# A minibinder against a two-component system response regulator

The target was a two-component system response regulator from Alphaproteobacteria.

Target sequence: MAKEYDISKISFLIIDDNRYMRRIVNSALKGFGVSKLFEASDAAEGFELFRTQMIDIIIVDYKMPTLDGVEFVQLVRTARDSPNPYVPIIMLSAYTNRATVEHARDAGITEFLSKPISAKSLFLYIVATLEHPRNFIRSPGYFGPDRRRKDDTAYKGPERRKSAPSL

Starting binder sequence: MVEELLRVYREKAKKGEAEVDEVESDDGPVFLATFRYNGEIYFINAYEDENGKPRQEFFRVDEDGNPEPLAQ

Computed backbone of the complex, before any changes:
Amino acid sequence: MAKEYDISKISFLIIDDNRYMRRIVNSALKGFGVSKLFEASDAAEGFELFRTQMIDIIIVDYKMPTLDGVEFVQLVRTARDSPNPYVPIIMLSAYTNRATVEHARDAGITEFLSKPISAKSLFLYIVATLEHPRNFIRSPGYFGPDRRRKDDTAYKGPERRKSAPSL
Amino acid sequence: MVEELLRVYREKAKKGEAEVDEVESDDGPVFLATFRYNGEIYFINAYEDENGKPRQEFFRVDEDGNPEPLAQ
Repeated sequence: MAKEYDISKISFLIIDDNRYMRRIVNSALKGFGVSKLFEASDAAEGFELFRTQMIDIIIVDYKMPTLDGVEFVQLVRTARDSPNPYVPIIMLSAYTNRATVEHARDAGITEFLSKPISAKSLFLYIVATLEHPRNFIRSPGYFGPDRRRKDDTAYKGPERRKSAPSL
Repeated sequence: MVEELLRVYREKAKKGEAEVDEVESDDGPVFLATFRYNGEIYFINAYEDENGKPRQEFFRVDEDGNPEPLAQ
């Protein structure tokens, strides 16, 4: 069987305090054939839905009142009652400077998607998420997708392969 | 207004300057377009509501990247 996903069986949780933004994302997802959609207008409602429903992918806004998107991601990754701390999380943000992107990545997002969104951009990130799942790592102060570049030229153990000095 | 925005959209789409998604979904047709005009970014979202009635929504994108409804 090819790497085909039945998108109608994949459930999405949309968390954004802007109802029009949620409707645009809803429209885009329906255009992909998604039929299992949950919406929340804040992080607390979003986490409760996440706890009580089967959620396969979370799409969360960066800037929200009370508890923001980064704090939501941290809850998902670290709370004891998180039903799936490995869930893919796509974060939406108009704020694309390096500090913002790194802050989101340090919280453990899967992908960072800049606003304004389009159906095409959202689709590409969803496909990437489904086709290229990331291993998770735990380190001091971090639990989330592995974002490090691995050095494949590093010594891999004794007797496997010998590097020539200054070849 | 909305009518002018639709005319602008059509011109942008003909030039490949609009991102367009138009699909028949299980819940009816879905249309979503994004394009730039006069330094602003606009969404046009069209779909059928739960009762099968067509809906059209027109937005300008604000400074936070969020859609702001246009006065009709």

No experiment stood behind the structures or the binding outcomes described here; both were computed predictions.

## Strand 3 and the loop facing target K63

In the N45L+D64Q mutant, the binder's predicted hold on the target was weaker than that of the starting design. Binder N45, on strand 3, had hydrogen-bonded to S27 on a target helix. Binder D64, in a loop, had formed a salt bridge with target K63 and a hydrogen bond with target Y95. A leucine side chain cannot hydrogen-bond, and glutamine lacks aspartate's negative charge. The mutant could not be placed reliably on the target, and neither swap could be blamed alone. The starting sequence remained the working design.

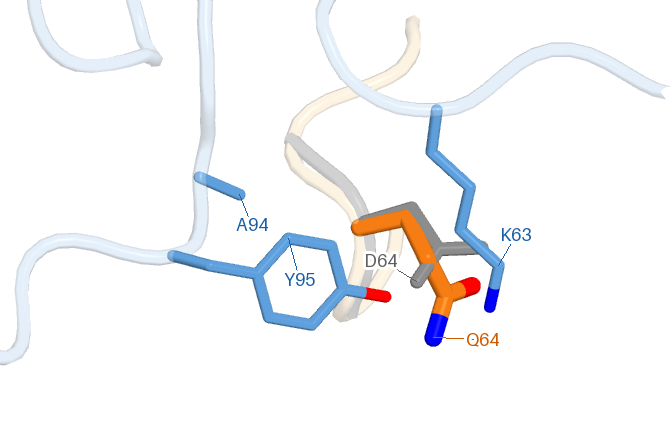
The D64Q swap beside target K63, A94 and Y95, with the old side chain gray, the new one orange and target residues blue. The close-ups each come from a single predicted structure, whose polar contacts are dashed; the discussion ignores those that don't recur across predictions.

## The surface around target G31

The next swap was V23F, on strand 1, and predicted binding improved. Valine had reached only target G31, whereas phenylalanine lay against target G31, F32 and A119. Glycine has no side chain and leaves room on a helix surface, so the larger ring probably covered a patch that valine could not span. That apparently outweighed the loss of packing between binder S25 and target K30, and between binder L32 and target I24. V23F joined the working design.

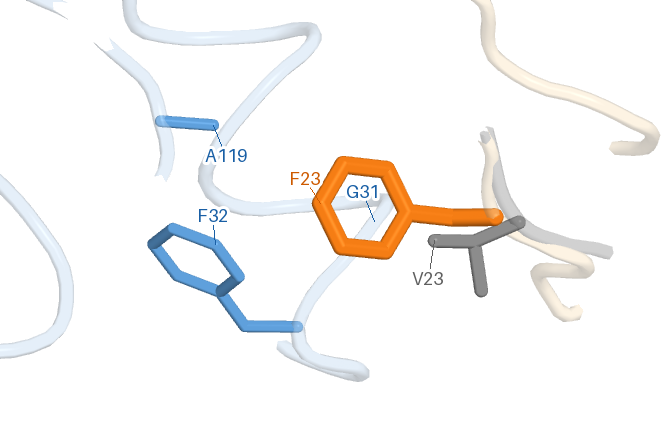
The V23F swap with target G31, F32 and A119.

In the modelled complex, the G28Y mutant bound about as favorably as the working design. The binder's loop glycine had made no lasting contact, while tyrosine rested against target K30, G31 and G33. Other contacts shifted too: the hydrogen bond to target S118 passed from binder E19 to D21, binder S25 engaged target G31, and binder D21 and D27 lost their packing against target A119 and K30, respectively. Gains and losses may have cancelled, and the swap was not kept.

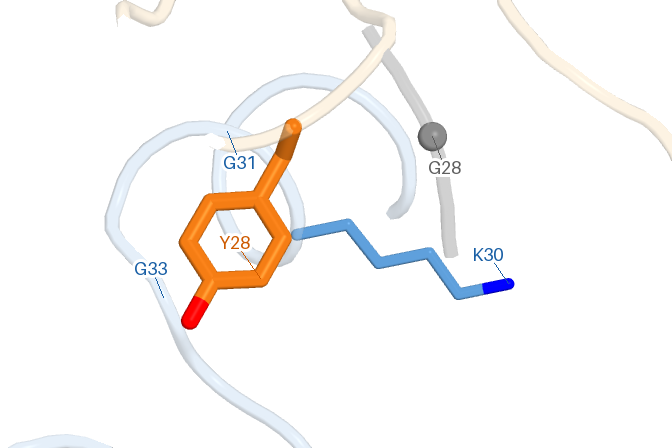
The G28Y swap near target K30, G31 and G33, with the old binder laid onto the new pose.

The V30N+G65D form of the binder was predicted to grip the target far less tightly. Binder V30, on strand 2, had packed against target S27, and binder G65, on strand 5, had only grazed target M21, A94 and K115. No dependable bound structure emerged. Asparagine may have been too polar for valine's place, or a charged side chain may not have fitted where glycine sat. Both swaps were dropped.

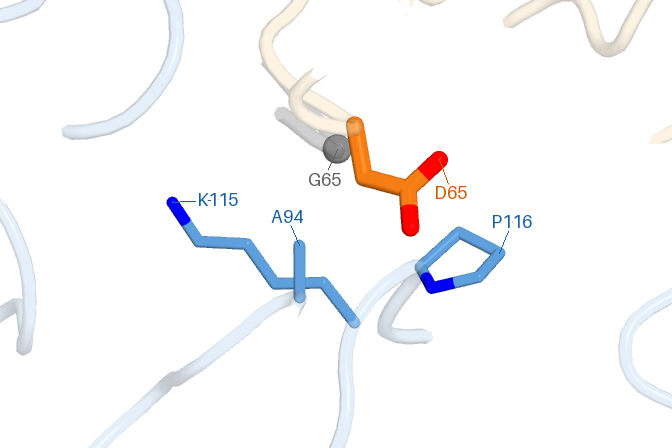
The G65D swap with target A94, K115 and P116.

## The patch at target Y20, and strands 1 and 2

With V30S+P69M in place, the binder was expected to bind more loosely. Serine at binder position 30 lost valine's contact with target S27, while methionine, on strand 5, still lay against target Y20 as proline had. Binder L32 shifted from target A28 to I24, and binder D27 stopped packing against target K30. Losing valine's nonpolar surface was a plausible cause, although methionine could have contributed. The working design stayed as it was.

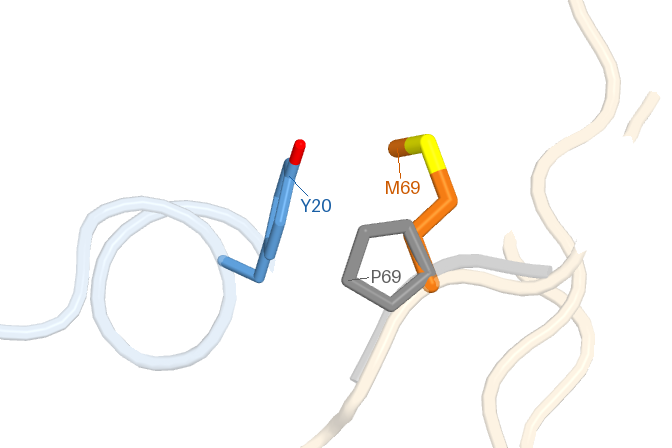
The P69M swap beside target Y20.

In the predictions, P69Y alone appeared to compromise binding severely. Proline had rested against the ring of target Y20, but the mutant had no trustworthy placement from which to read new contacts. Proline is compact and restrains the backbone, properties that both tyrosine and methionine lack, so either feature may have mattered. Binder P69 was retained.

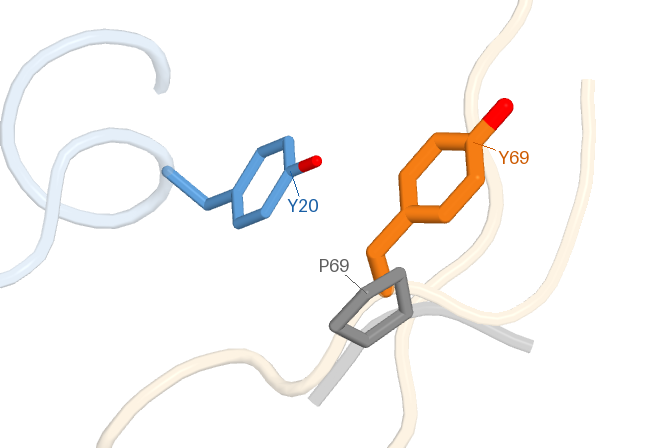
The P69Y swap beside target Y20.

In the F23H+N66E mutant, the computed hold on the target was far weaker. Binder F23 had covered target G31, F32 and A119, while binder N66, on strand 5, had touched target N18 and hydrogen-bonded to target K115. The new arrangement was too uncertain to interpret. Histidine offered a more polar ring to a largely nonpolar patch, and glutamate added length and charge; either could have been costly. Neither was carried forward.

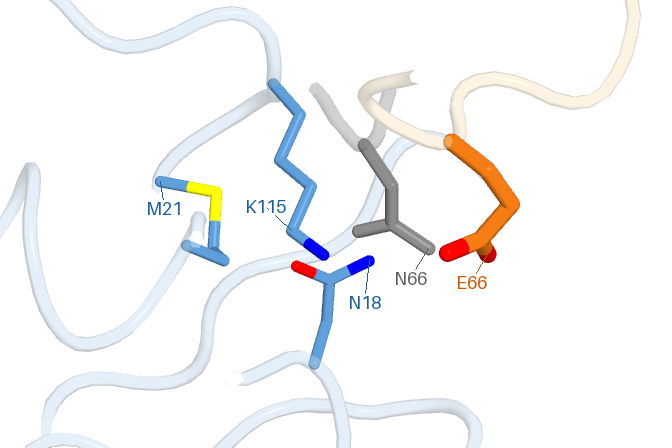
The N66E swap near target N18, M21 and K115, with the mutant laid onto the earlier design's pose.

Next came F23S+P67H, for which predicted binding worsened greatly. Serine removed the binder's ring at position 23 altogether. Histidine replaced a strand 5 proline that had nestled against target Y20, M21 and I24. Again the complex could not be modelled with confidence. Each swap put a polar residue at a hydrophobic contact, a likely cost that could not be divided between them. The working design kept F23 and P67.

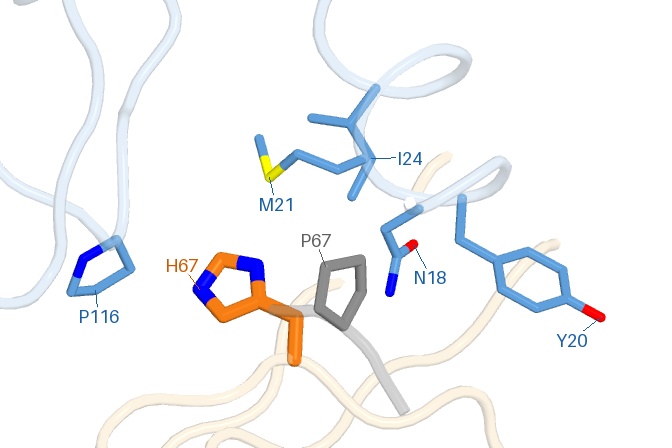
The P67H swap near target Y20, M21, I24 and P116, with the mutant laid onto the earlier design's pose.

## The target loop from K115 to S118

When modelled with the target, the E19Q+N45S mutant bound less favorably than the working design. On strand 1, binder Q19 still touched target S118 but lacked the hydrogen bond that E19 had made. Binder S45, shorter than asparagine, no longer engaged target S27. Among other shifts, binder F23 left target F32 and met target S27 and A28. The lost polar contacts or the displaced ring might have explained the decline, and the pair was set aside.

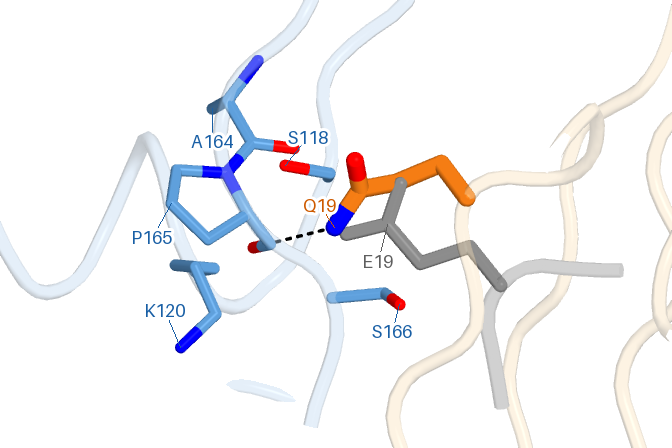
The E19Q swap with target residues including S118 and K120.

Once I41L was introduced on strand 3, the binder was predicted to bind more loosely. Both isoleucine and leucine lay against target P116, so the contacts did not explain the result. Isoleucine branches closer to the backbone and generally suits strands better, which was one possible reason. Binder I41 stayed.

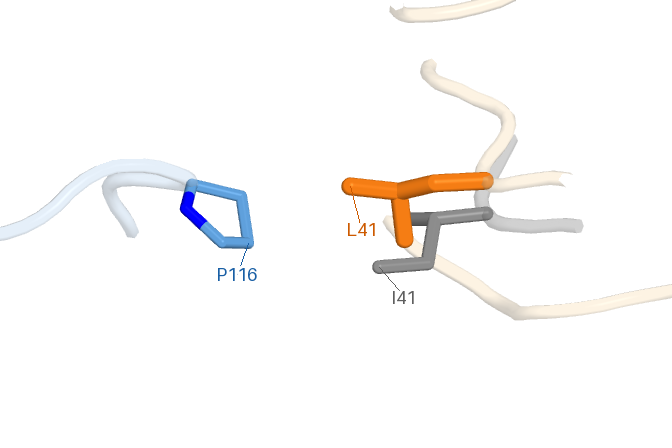
The I41L swap beside target P116.

By computation, N66S appeared to be neutral. Serine only brushed target N18 and K115, giving up asparagine's packing against the former and its hydrogen bond to the latter. Those contacts probably contributed little overall, as often happens when a polar group could bond to water instead. The working design kept N66.

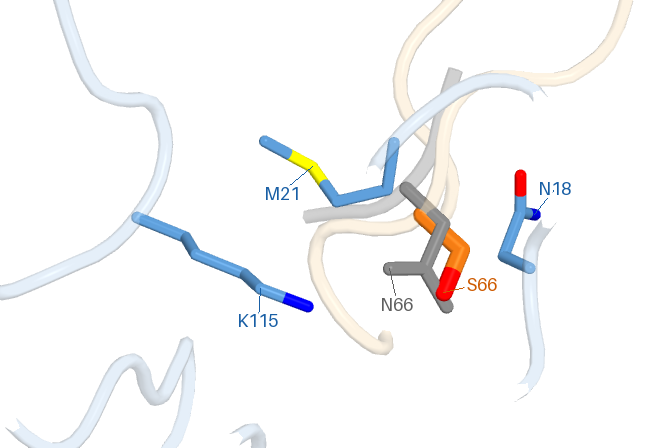
The N66S swap with target N18, M21 and K115.

In the N66Y mutant, the binder's predicted hold was much weaker. Tyrosine kept the contact with target N18 and lost the hydrogen bond to target K115. It also lay against target D61 and hydrogen-bonded to both D61 and the backbone of target K63. Since serine had lost the K115 bond without penalty, the likelier problem was fitting a bulky ring among polar groups and displacing their water. The new contacts were no guarantee of a better fit, and the swap was discarded.

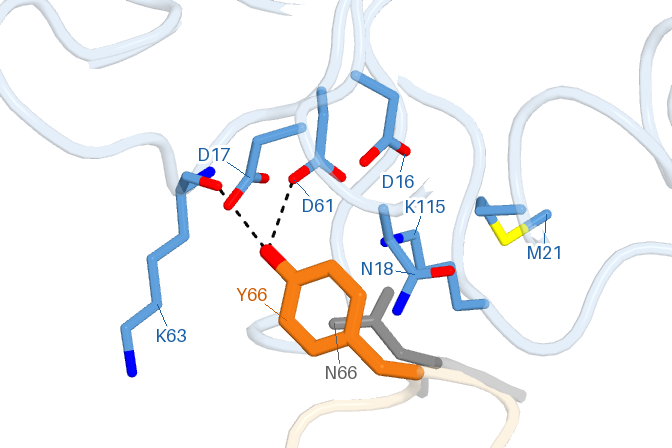
The N66Y swap among target residues including N18, D61, K63 and K115.

## The target helix from R23 to K30, and the backbone at I117

The swap that followed was Y47L, on strand 3, and modelled binding worsened. Tyrosine had lain against target R23 and hydrogen-bonded to it, whereas leucine only skimmed target S27. Binder R55 also came close to target R23, bringing positive charges together, and binder D27 lost its packing against target K30. An aromatic ring bearing a hydroxyl seemed the better partner for that arginine, and Y47 remained.

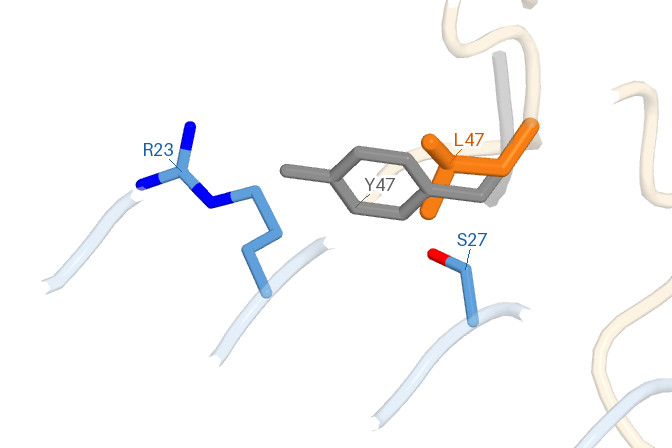
The Y47L swap with target R23 and S27.

In the computed complex, the D27N+F43Q mutant bound far more favorably than the working design. In the binder's loop, N27 gave up aspartate's salt bridge with target K30 but still packed against that residue and hydrogen-bonded to its backbone. On strand 3, binder Q43 traded phenylalanine's contact with target I24 for a hydrogen bond to the backbone of target I117. Binder D21 also gained a bond to the backbone of target A119, while some packing disappeared, including that of binder F23 against A119.

Side-chain amides can both donate and accept hydrogen bonds, which may have suited these accessible backbone groups. Neither swap was tested alone, so the credit belonged to the pair, and both entered the working design.

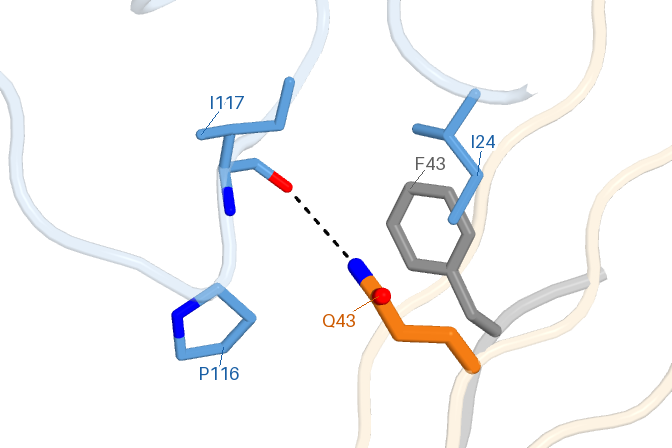
The F43Q swap with target I24, P116 and I117.

The E57V form of this binder was predicted to grip less tightly. On strand 4, glutamate had packed against target R23 and formed a salt bridge with it; the short, uncharged valine made no consistent contact. New packing of binder F23 against target A119 and binder V30 against target G31 evidently did not compensate. Together with Y47L, this suggested that target R23 was an important anchor. Binder E57 was kept.

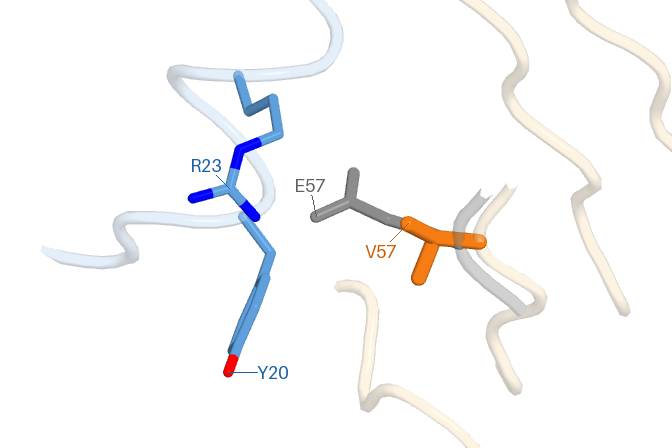
The E57V swap with target Y20 and R23.

With N45L introduced on its own, the binder was expected to bind more tightly. Asparagine had touched target I24 and hydrogen-bonded to target S27, while leucine packed against target R23, I24 and S27. Binder F23 also reached target A119 and K120, although binder Y47 lost its hydrogen bond to target R23. Broader nonpolar coverage of the helix probably outweighed the lost hydrogen bonds. This cast suspicion on D64Q in the earlier N45L+D64Q mutant, though the surrounding sequence had since changed. N45L was carried forward.

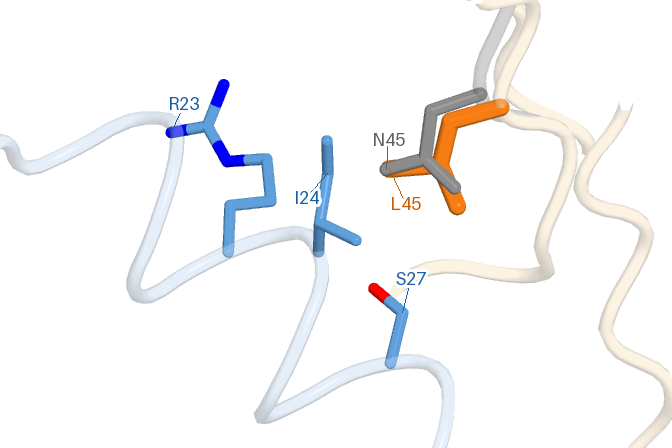
The N45L swap with target R23, I24 and S27.

## The whole interface

The best design of the series carried V23F+D27N+F43Q+N45L. It was predicted to bind far better than the starting design, and its interface was modelled with confidence.

Final binder sequence: MVEELLRVYREKAKKGEAEVDEFESDNGPVFLATFRYNGEIYQILAYEDENGKPRQEFFRVDEDGNPEPLAQ

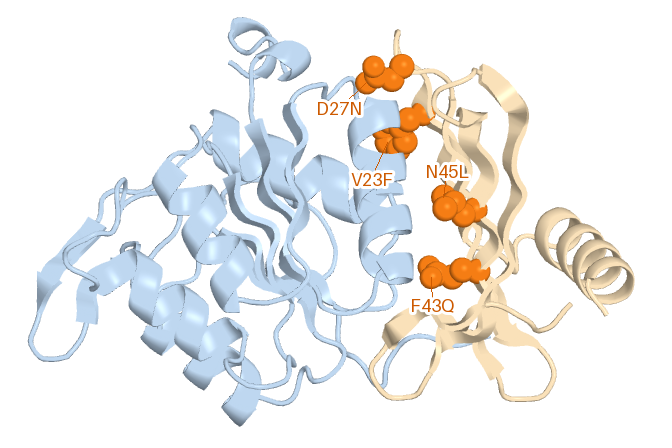
The final complex, with the target pale blue, the binder pale orange and the side chains that differ from the start as orange spheres.

The predictions favored nonpolar coverage of the target's helices: phenylalanine at binder position 23 over target G31, F32 and A119, and leucine at position 45 against target R23, I24 and S27. They also favored the pair of amides N27 and Q43, which bonded to the target's backbone, and the binder's acidic E57 and aromatic Y47 around target R23. Binder I41 and P69 were preferred over the replacements tried. The case for keeping binder V30, D64, G65 and P67 was less certain because it rested on paired swaps.

The predictions argued against tyrosine at binder position 66 or 69, against removing the partners of target R23 and, more tentatively, against polar residues at binder positions 23, 30 and 67. Overall, they favored side chains matched to the local shape and chemistry over those that merely touched more of the target.